# Mutating a minibinder against a Thalassospira response regulator

Target, a response regulator from Thalassospira: MPVGNDLLIVGVDDDPKSLVLLKRIVESGGFSFQGVSSGKDLLKLLKTKRPRIILMDIMMPDMNGFETAINVRTQFPDLSCAIIYVTARQGEEDLRGGVAAGGNDFVLKPINREKLMSRIEKWVGRAHTIKTAI

Starting binder, 64 residues: SEERKKELAERYVQILREHSEFFSKWLERAIEEGGSIEEIEEIIEMFVRTVRAIIEAYKKRLKQ

Structure prediction before any mutation:
Amino acid sequence: MPVGNDLLIVGVDDDPKSLVLLKRIVESGGFSFQGVSSGKDLLKLLKTKRPRIILMDIMMPDMNGFETAINVRTQFPDLSCAIIYVTARQGEEDLRGGVAAGGNDFVLKPINREKLMSRIEKWVGRAHTIKTAI
Amino acid sequence: SEERKKELAERYVQILREHSEFFSKWLERAIEEGGSIEEIEEIIEMFVRTVRAIIEAYKKRLKQ
């Protein structure tokens, strides 16, 4: 089962310090990383890139992470990628158990490398079972 | 076709139902934990904007 350098993970966060941290963690795990600063920039990127995983900040101005995920699923229905929300909110267990808006999972800020990589590897292995069309 | 339109509508009704349940639980927990008025307003605004996005997605799919 090849996993590795050809797998693209995209991070979406309006805070550049968050994108730097995500890049460092993701690349240390052997994956390629590209960051964008908004949901609109993500949608533009997806016209030419097909990431395996999107790490999606929820609290973004203009287009929040839930709005962004819905647009990804409706505009790119054949894109088989996992969306993992990144959130500072308490009570994240309910978000995990019933993630809606086209998302698949979440991870809590501040980002823990081991927890984030565990989520990434989970969804890399499940790419063919993701039900993504809305 | 009418069958495809019915299937699309059923799919979007289910998506709306799931989102309503998700946001209701999130809002309820925020209130129970003593969330500020600003936090509660933020959650409600996110819910409203997300519902609008779902409706716009449905409209776009219906026109295809």
């Amino acid at each position: 089962m090849p996993v590795g350098n050809d797998l693209l993970i995209v991070g979406v966060d309006d805070d550049p310090k968050s994108l730097v941290l995500l890049k460092r963690i993701v690349e240390s795990g052997g994956f390629s990383f590209q960051g964008v600063s908004s949901g609109k920039d993500l949608l533009k990127l997806l016209k030419t890139k097909r990431p395996r995983i999107i790490l999606m900040d929820i609290m973004m101005p203009d287009m929040n992470g839930f709005e962004t995920a819905i647009n990804v699923r409706t505009q790119f229905p054949d894109l088989s990628c996992a969306i993992i929300y990144v959130t500072a909110r308490q009570g994240e267990e309910d978000l995990r158990g019933g993630v809606a808006a086209g998302g698949n999972d979440f991870v809590l800020k501040p980002i823990n490398r081991e927890k984030l990589m565990s989520r990434i590897e989970k969804w890399v292995g499940r790419a063919h079972t993701i039900k993504t069309a809305i | 076709s009418e069958e495809r339109k019915k299937e699309l509508a059923e799919r979007y009704v289910q998506i709306l139902r799931e989102h309503s349940e998700f946001f209701s639980k999130w809002l309820e927990r925020a209130i129970e934990e003593g969330g500020s008025i600003e936090e509660i307003e933020e959650i409600i605004e996110m819910f409203v904007r997300t519902v609008r996005a779902i409706i716009e997605a449905y409209k776009k799919r219906l026109k295809q």

The binder lays two helices across a site with hydrophobic target residues I58, M59, F66 and I70 and charged ones D62, E67, R89 and D94. It also reaches the target's last residue, I134. All structures and binding effects here come from computation, not experiment.

Each variant is made from the template, the best design so far. Residues belong to the binder unless marked as the target's.

## F to M at position 22, W to D at 26, A to F at 53, A to Q at 57

F22 touches target F66 and L95, W26 target R89, A53 target E67 and I70, and A57 target T74. Do these mutations improve affinity?

Result: No, predicted affinity is far poorer. No reliable pose emerges; lost aromatic surface or crowding at position 53 may contribute.

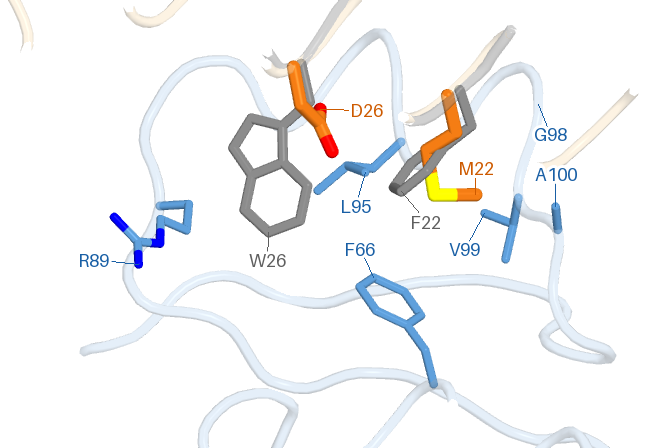
F to M at 22 and W to D at 26, overlaid on the earlier pose near target F66 and R89 (old side chains gray, new orange, target blue). Only one of the repeated predictions is pictured each time, with dashes for its possible hydrogen bonds; the description keeps to bonds found in a majority of the models.

## R to H at position 29, M to L at 46

R29 touches target G91 and pairs with target D94; M46 meets target I58, M59, N64 and F66. Is this version a better binder?

Result: No, they are predicted to be on par. H29 loses the salt bridge and L46 loses target I58, so both contacts seem dispensable.

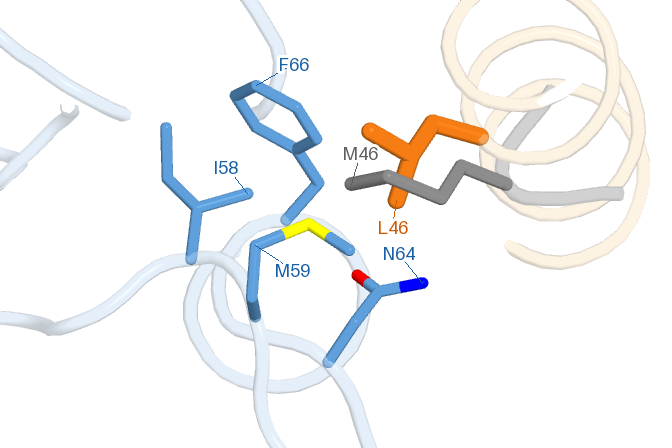
M to L at 46, beside target I58, M59 and F66.

## Y to Q at position 12, F to R at 23

In the first helix, Y12 hydrogen-bonds to target I134's backbone and F23 rests on target F66. Is binding enhanced?

Result: No, modelled binding is essentially unaltered. Neither replacement holds a contact, but a new salt bridge from E33 to target R89 may compensate.

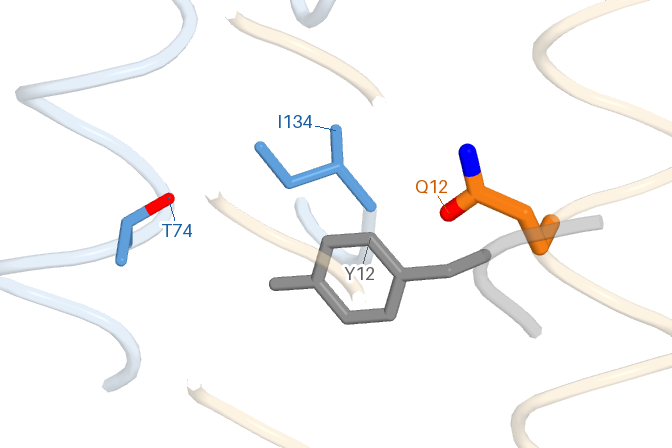
Y to Q at 12, with target T74 and I134.

## R to A at position 61

R61, late in the second helix, hydrogen-bonds to target I134's backbone. How does alanine look?

Result: Unremarkable, with predicted binding unchanged. The bond disappears, suggesting it contributes little.

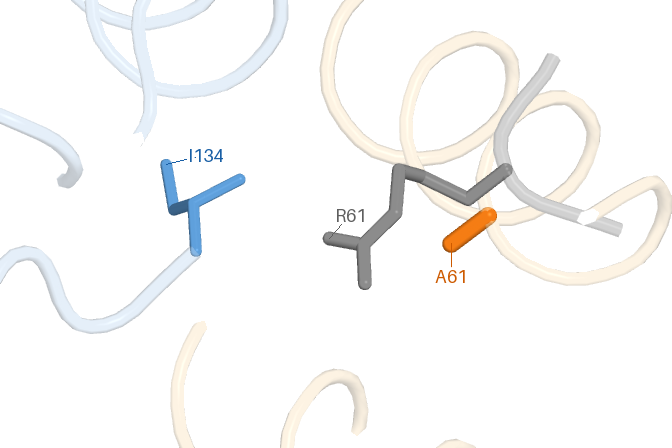
R to A at 61, with target I134.

## R to K at position 49

In the second helix, R49 hydrogen-bonds to target D62's backbone and forms a salt bridge with target E67. Gain, loss or no real change?

Result: A predicted gain, and this becomes the template. Lysine keeps both interactions, while F22 picks up target Q90 and W26 target I58. Its smaller charged tip may let the helices settle better.

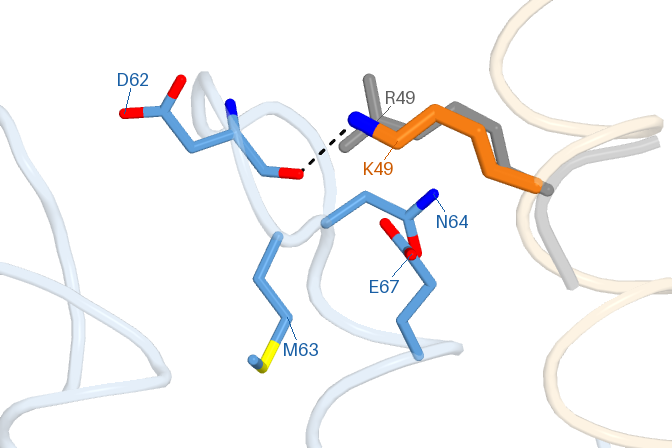
R to K at 49, beside target D62 and E67.

## R to I at position 11

R11, in the first helix, grazes target A133 and I134. Does isoleucine give better affinity?

Result: No, computed affinity is poorer. I11 only brushes target I134, and Y12 loses its hydrogen bond there. A long polar side chain may suit the target's tail better.

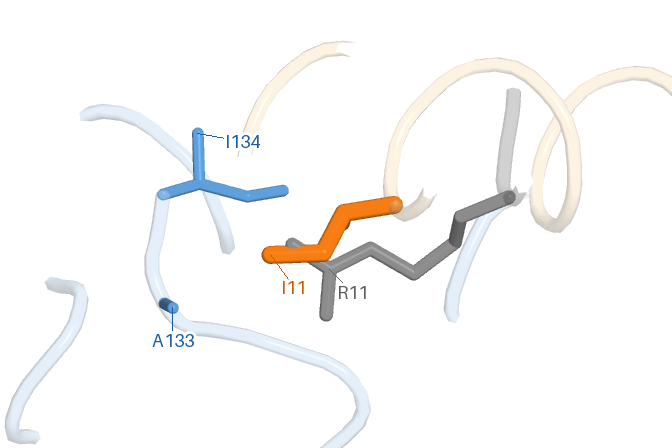
R to I at 11, with target A133 and I134.

## A to T at position 57, R to K at 61

A57 skims target I70 and T74, while R61 bonds to target I134's backbone. Does this pair make a better binder?

Result: No, a poorer one is predicted. T57 rests on target T74 and K61 keeps the bond, but H19, F22 and W26 each lose a contact. Threonine's branch may displace the binder.

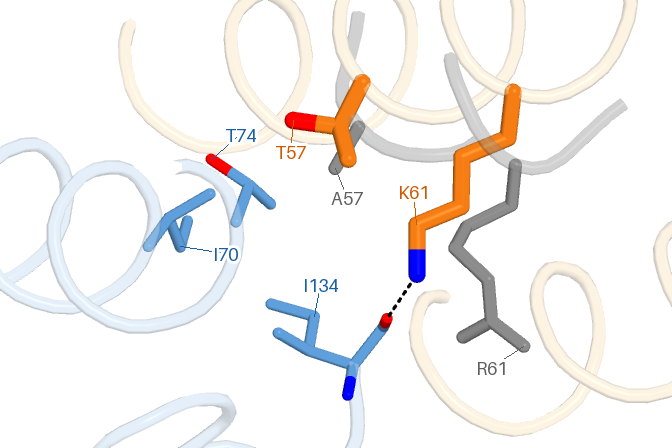
A to T at 57 and R to K at 61, with target I70, T74 and I134.

## H to M at position 19, K to R at 49

H19 touches target F66 and A100 and bonds to target A101's backbone; K49 holds target D62 and E67. Does this variant enhance binding?

Result: No, predicted binding stays about level. M19 keeps only packing against target A101. Arginine retains the hydrogen bond and salt bridge, probably preserving the fit.

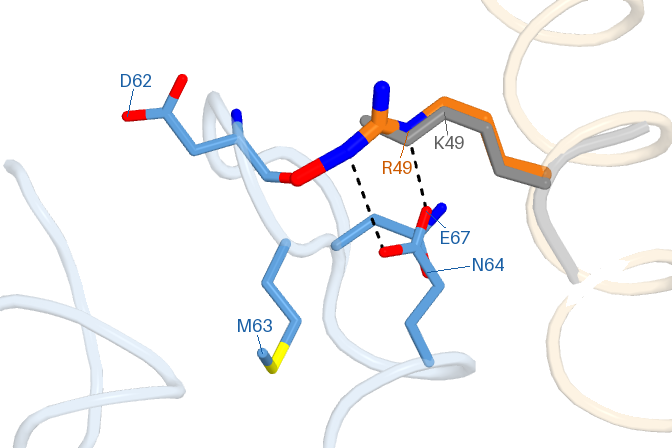
K to R at 49, beside target D62 and E67.

## H to G at position 19, K to H at 49

H19 again starts against target F66, A100 and A101, and K49 against target D62 and E67. How does this pair look?

Result: Poor; modelled binding deteriorates. G19 has no lasting contact, and the shorter, mostly neutral H49 loses both polar interactions. Either mutation could be responsible.

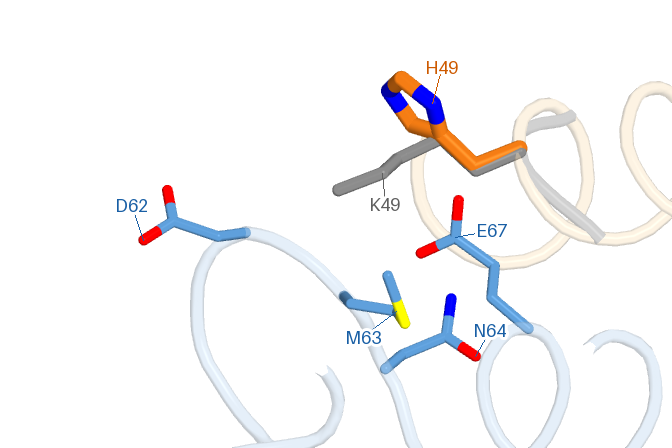
K to H at 49, with target D62 and E67.

## H to F at position 19, F to L at 22, W to L at 26, K to Y at 49

H19 and F22 share target F66, W26 covers target I58, M59 and Q90, and K49 pairs with target E67. Does binding rise, fall or hold?

Result: A large predicted fall. Without a dependable pose, contacts cannot explain it, though removing the charge at position 49 is one candidate.

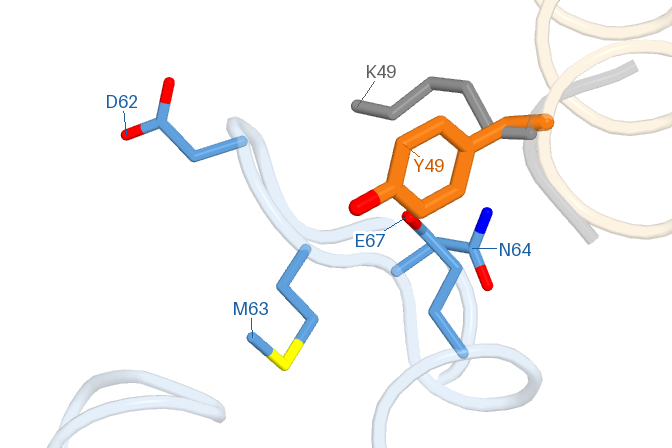
K to Y at 49, overlaid on the earlier pose near target D62 and E67.

## H to V at position 19, F to G at 22, E to K at 42, I to V at 43

H19 meets target F66, A100 and A101, F22 target F66, Q90 and F106, and E42 target M59. I43 has no regular partner. Is affinity better?

Result: Yes, predicted affinity is better, and all four mutations carry forward. V19 touches target G97, G22 grazes target E93 and D94, K42 keeps target M59, and V43 stays clear. Smaller side chains may let the first helix approach, as I15 now reaches target A100, but no mutation is isolated.

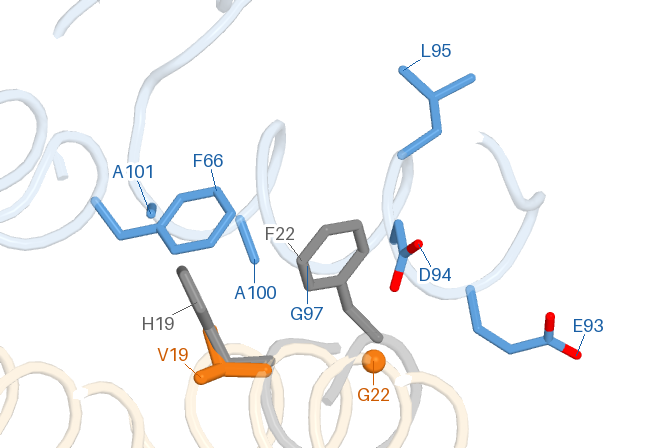
F to G at 22 and H to V at 19, with target F66, D94 and G97.

## E to Y at position 39, I to V at 54

In the second helix, E39 now lacks a stable contact and I54 leans on target I70. Is this version the better binder?

Result: Yes, it is predicted to be, and becomes the template. Y39 lies against target R89, while V54 eases off target I70. An aromatic ring against arginine may help, although the mutations are not tested separately.

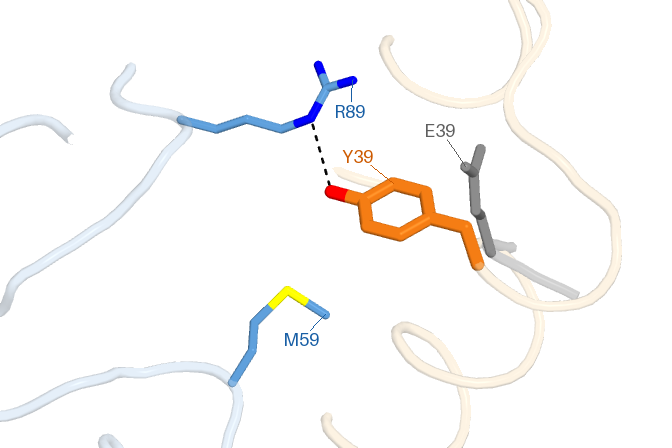
E to Y at 39, beside target M59 and R89.

## E to K at position 18, K to R at 42, K to Q at 49, A to I at 53

E18 touches target A100, K42 target M59, K49 target E67, and A53 target E67 and I70. Is binding enhanced?

Result: No, computed binding is greatly diminished. Those contacts persist and Q49 adds a hydrogen bond to target N64, so contacts explain little. Lost charge at 49 or bulk at 53 may matter.

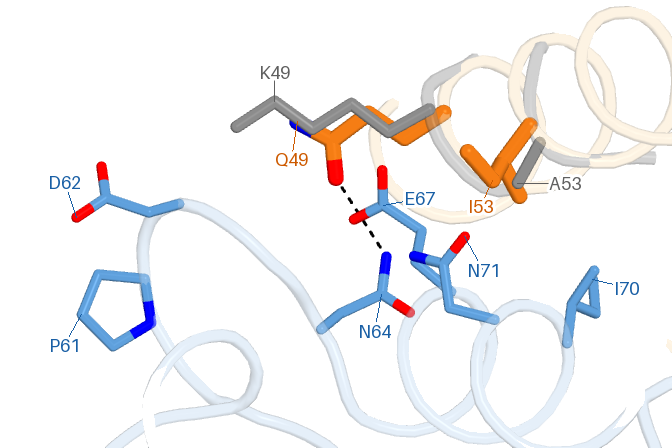
K to Q at 49 and A to I at 53, with target N64, E67 and I70.

## A to H at position 53

A53 faces E67 and I70 on a target helix. How does histidine look here?

Result: Very poor; predicted binding deteriorates sharply. H53 keeps both contacts and even hydrogen-bonds to target E67. The space probably suits a methyl group better than a ring.

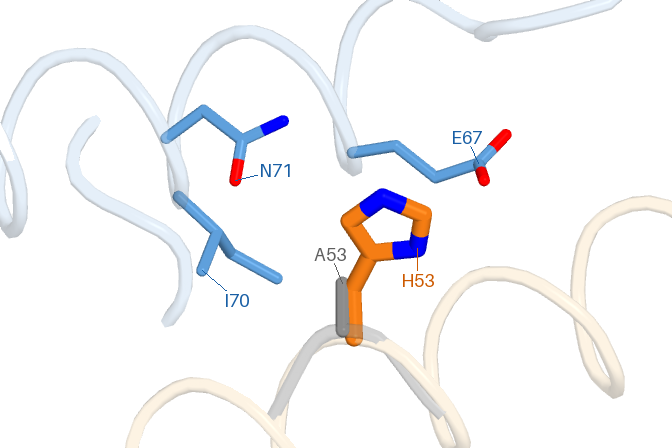
A to H at 53, beside target E67 and I70.

## G to Q at position 35, K to I at 60

G35, in the loop, has no settled contact; K60 brushes target Q75. Say we make both mutations: gain, loss or no real change?

Result: A modelled gain, and both join the template. Q35 skims target R89, I60 packs against target T74, and R11 and I15 engage target A133. Isoleucine may suit threonine's methyl group, though either mutation could contribute.

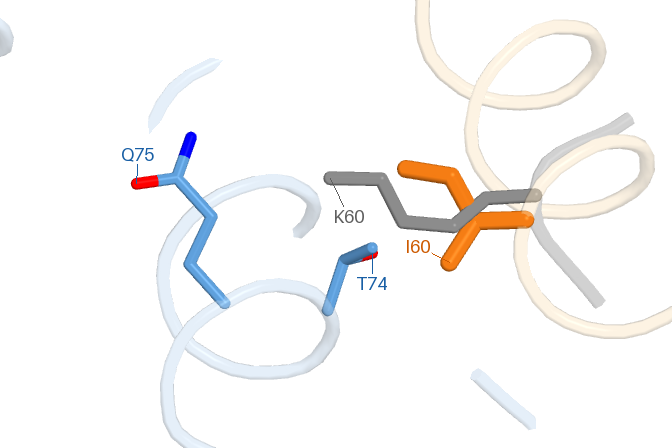
K to I at 60, beside target T74 and Q75.

## R to Y at position 11, E to D at 18, E to Q at 21, K to I at 49

R11 bonds to target A133's backbone and K49 to target D62's. E18 grazes target R96, with which E21 forms a salt bridge. Does affinity improve?

Result: No, predicted affinity is far poorer. Y11 keeps its bond and D18 remains marginal, but Q21 loses the salt bridge and I49 the hydrogen bond. Either loss could matter.

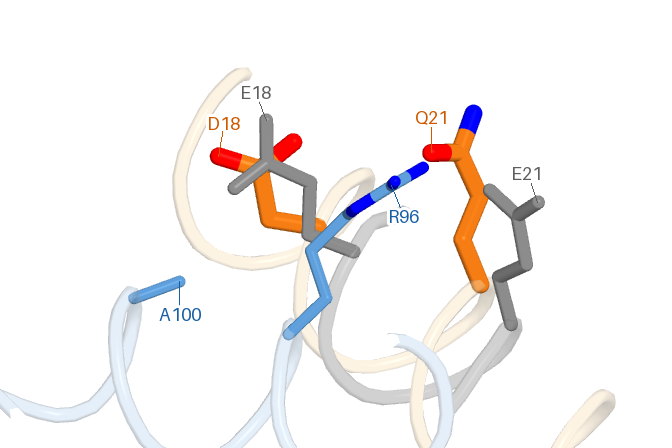
E to D at 18 and E to Q at 21, with target R96 and A100.

## K to I at position 49

K49 bonds to target D62's backbone and lies along target E67. Does isoleucine alone make a better binder?

Result: No, a far poorer one is predicted, with no trustworthy pose. Isoleucine offers neither charge nor a side-chain hydrogen bond, which could also explain the previous variant.

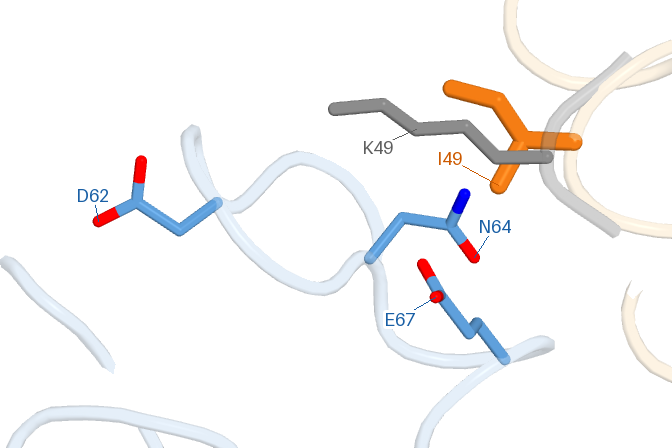
K to I at 49, with target D62, N64 and E67.

## E to R at position 21, K to R at 25

In the first helix, E21 pairs with target R96 and K25 touches target E93. Is binding enhanced?

Result: No, computed binding is essentially unaltered. Both arginines touch target E93, perhaps offsetting repulsion between R21 and target R96.

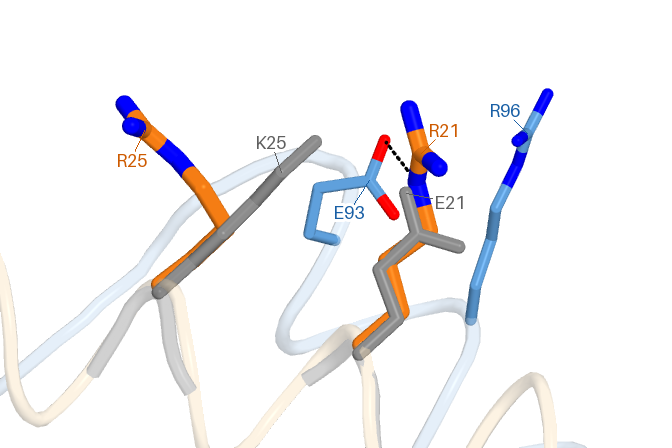
E to R at 21 and K to R at 25, with target E93 and R96.

## What does this target want from a binder?

The best design, predicted to bind far better than the start, is the template that gains Q35 and I60: SEERKKELAERYVQILREVSEGFSKWLERAIEEGQSIEYIEKVIEMFVKTVRAVIEAYKIRLKQ

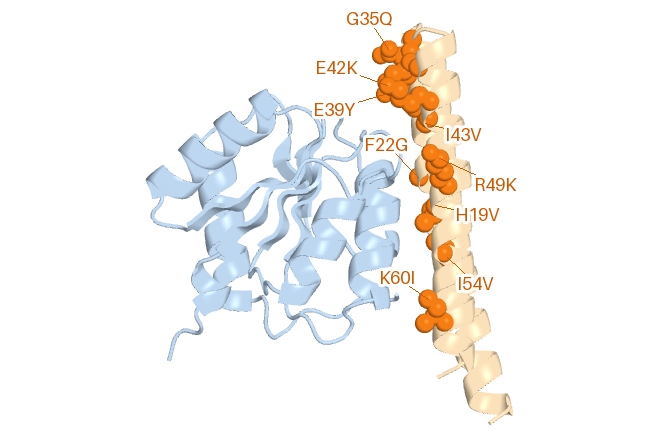
The final complex, target pale blue and binder pale orange, with side chains that differ from the start as orange spheres.

The predictions most clearly favor two features of the second helix. Position 49 needs a long, positive side chain, preferably lysine, beside target D62 and E67. Position 53 does best with small alanine against target E67 and I70.

Around them, F23, W26, Y39 and M46 cover the target's I58, M59 and F66 patch, and I60 meets target T74. Small residues at 19 and 22, tyrosine at 39 and isoleucine at 60 are favored, though only as parts of combined mutations.

The predictions argue against uncharged residues at 49, bulk at 53 and isoleucine at 11. The salt bridges from positions 21 and 29 and the hydrogen bond from 61 appear more negotiable.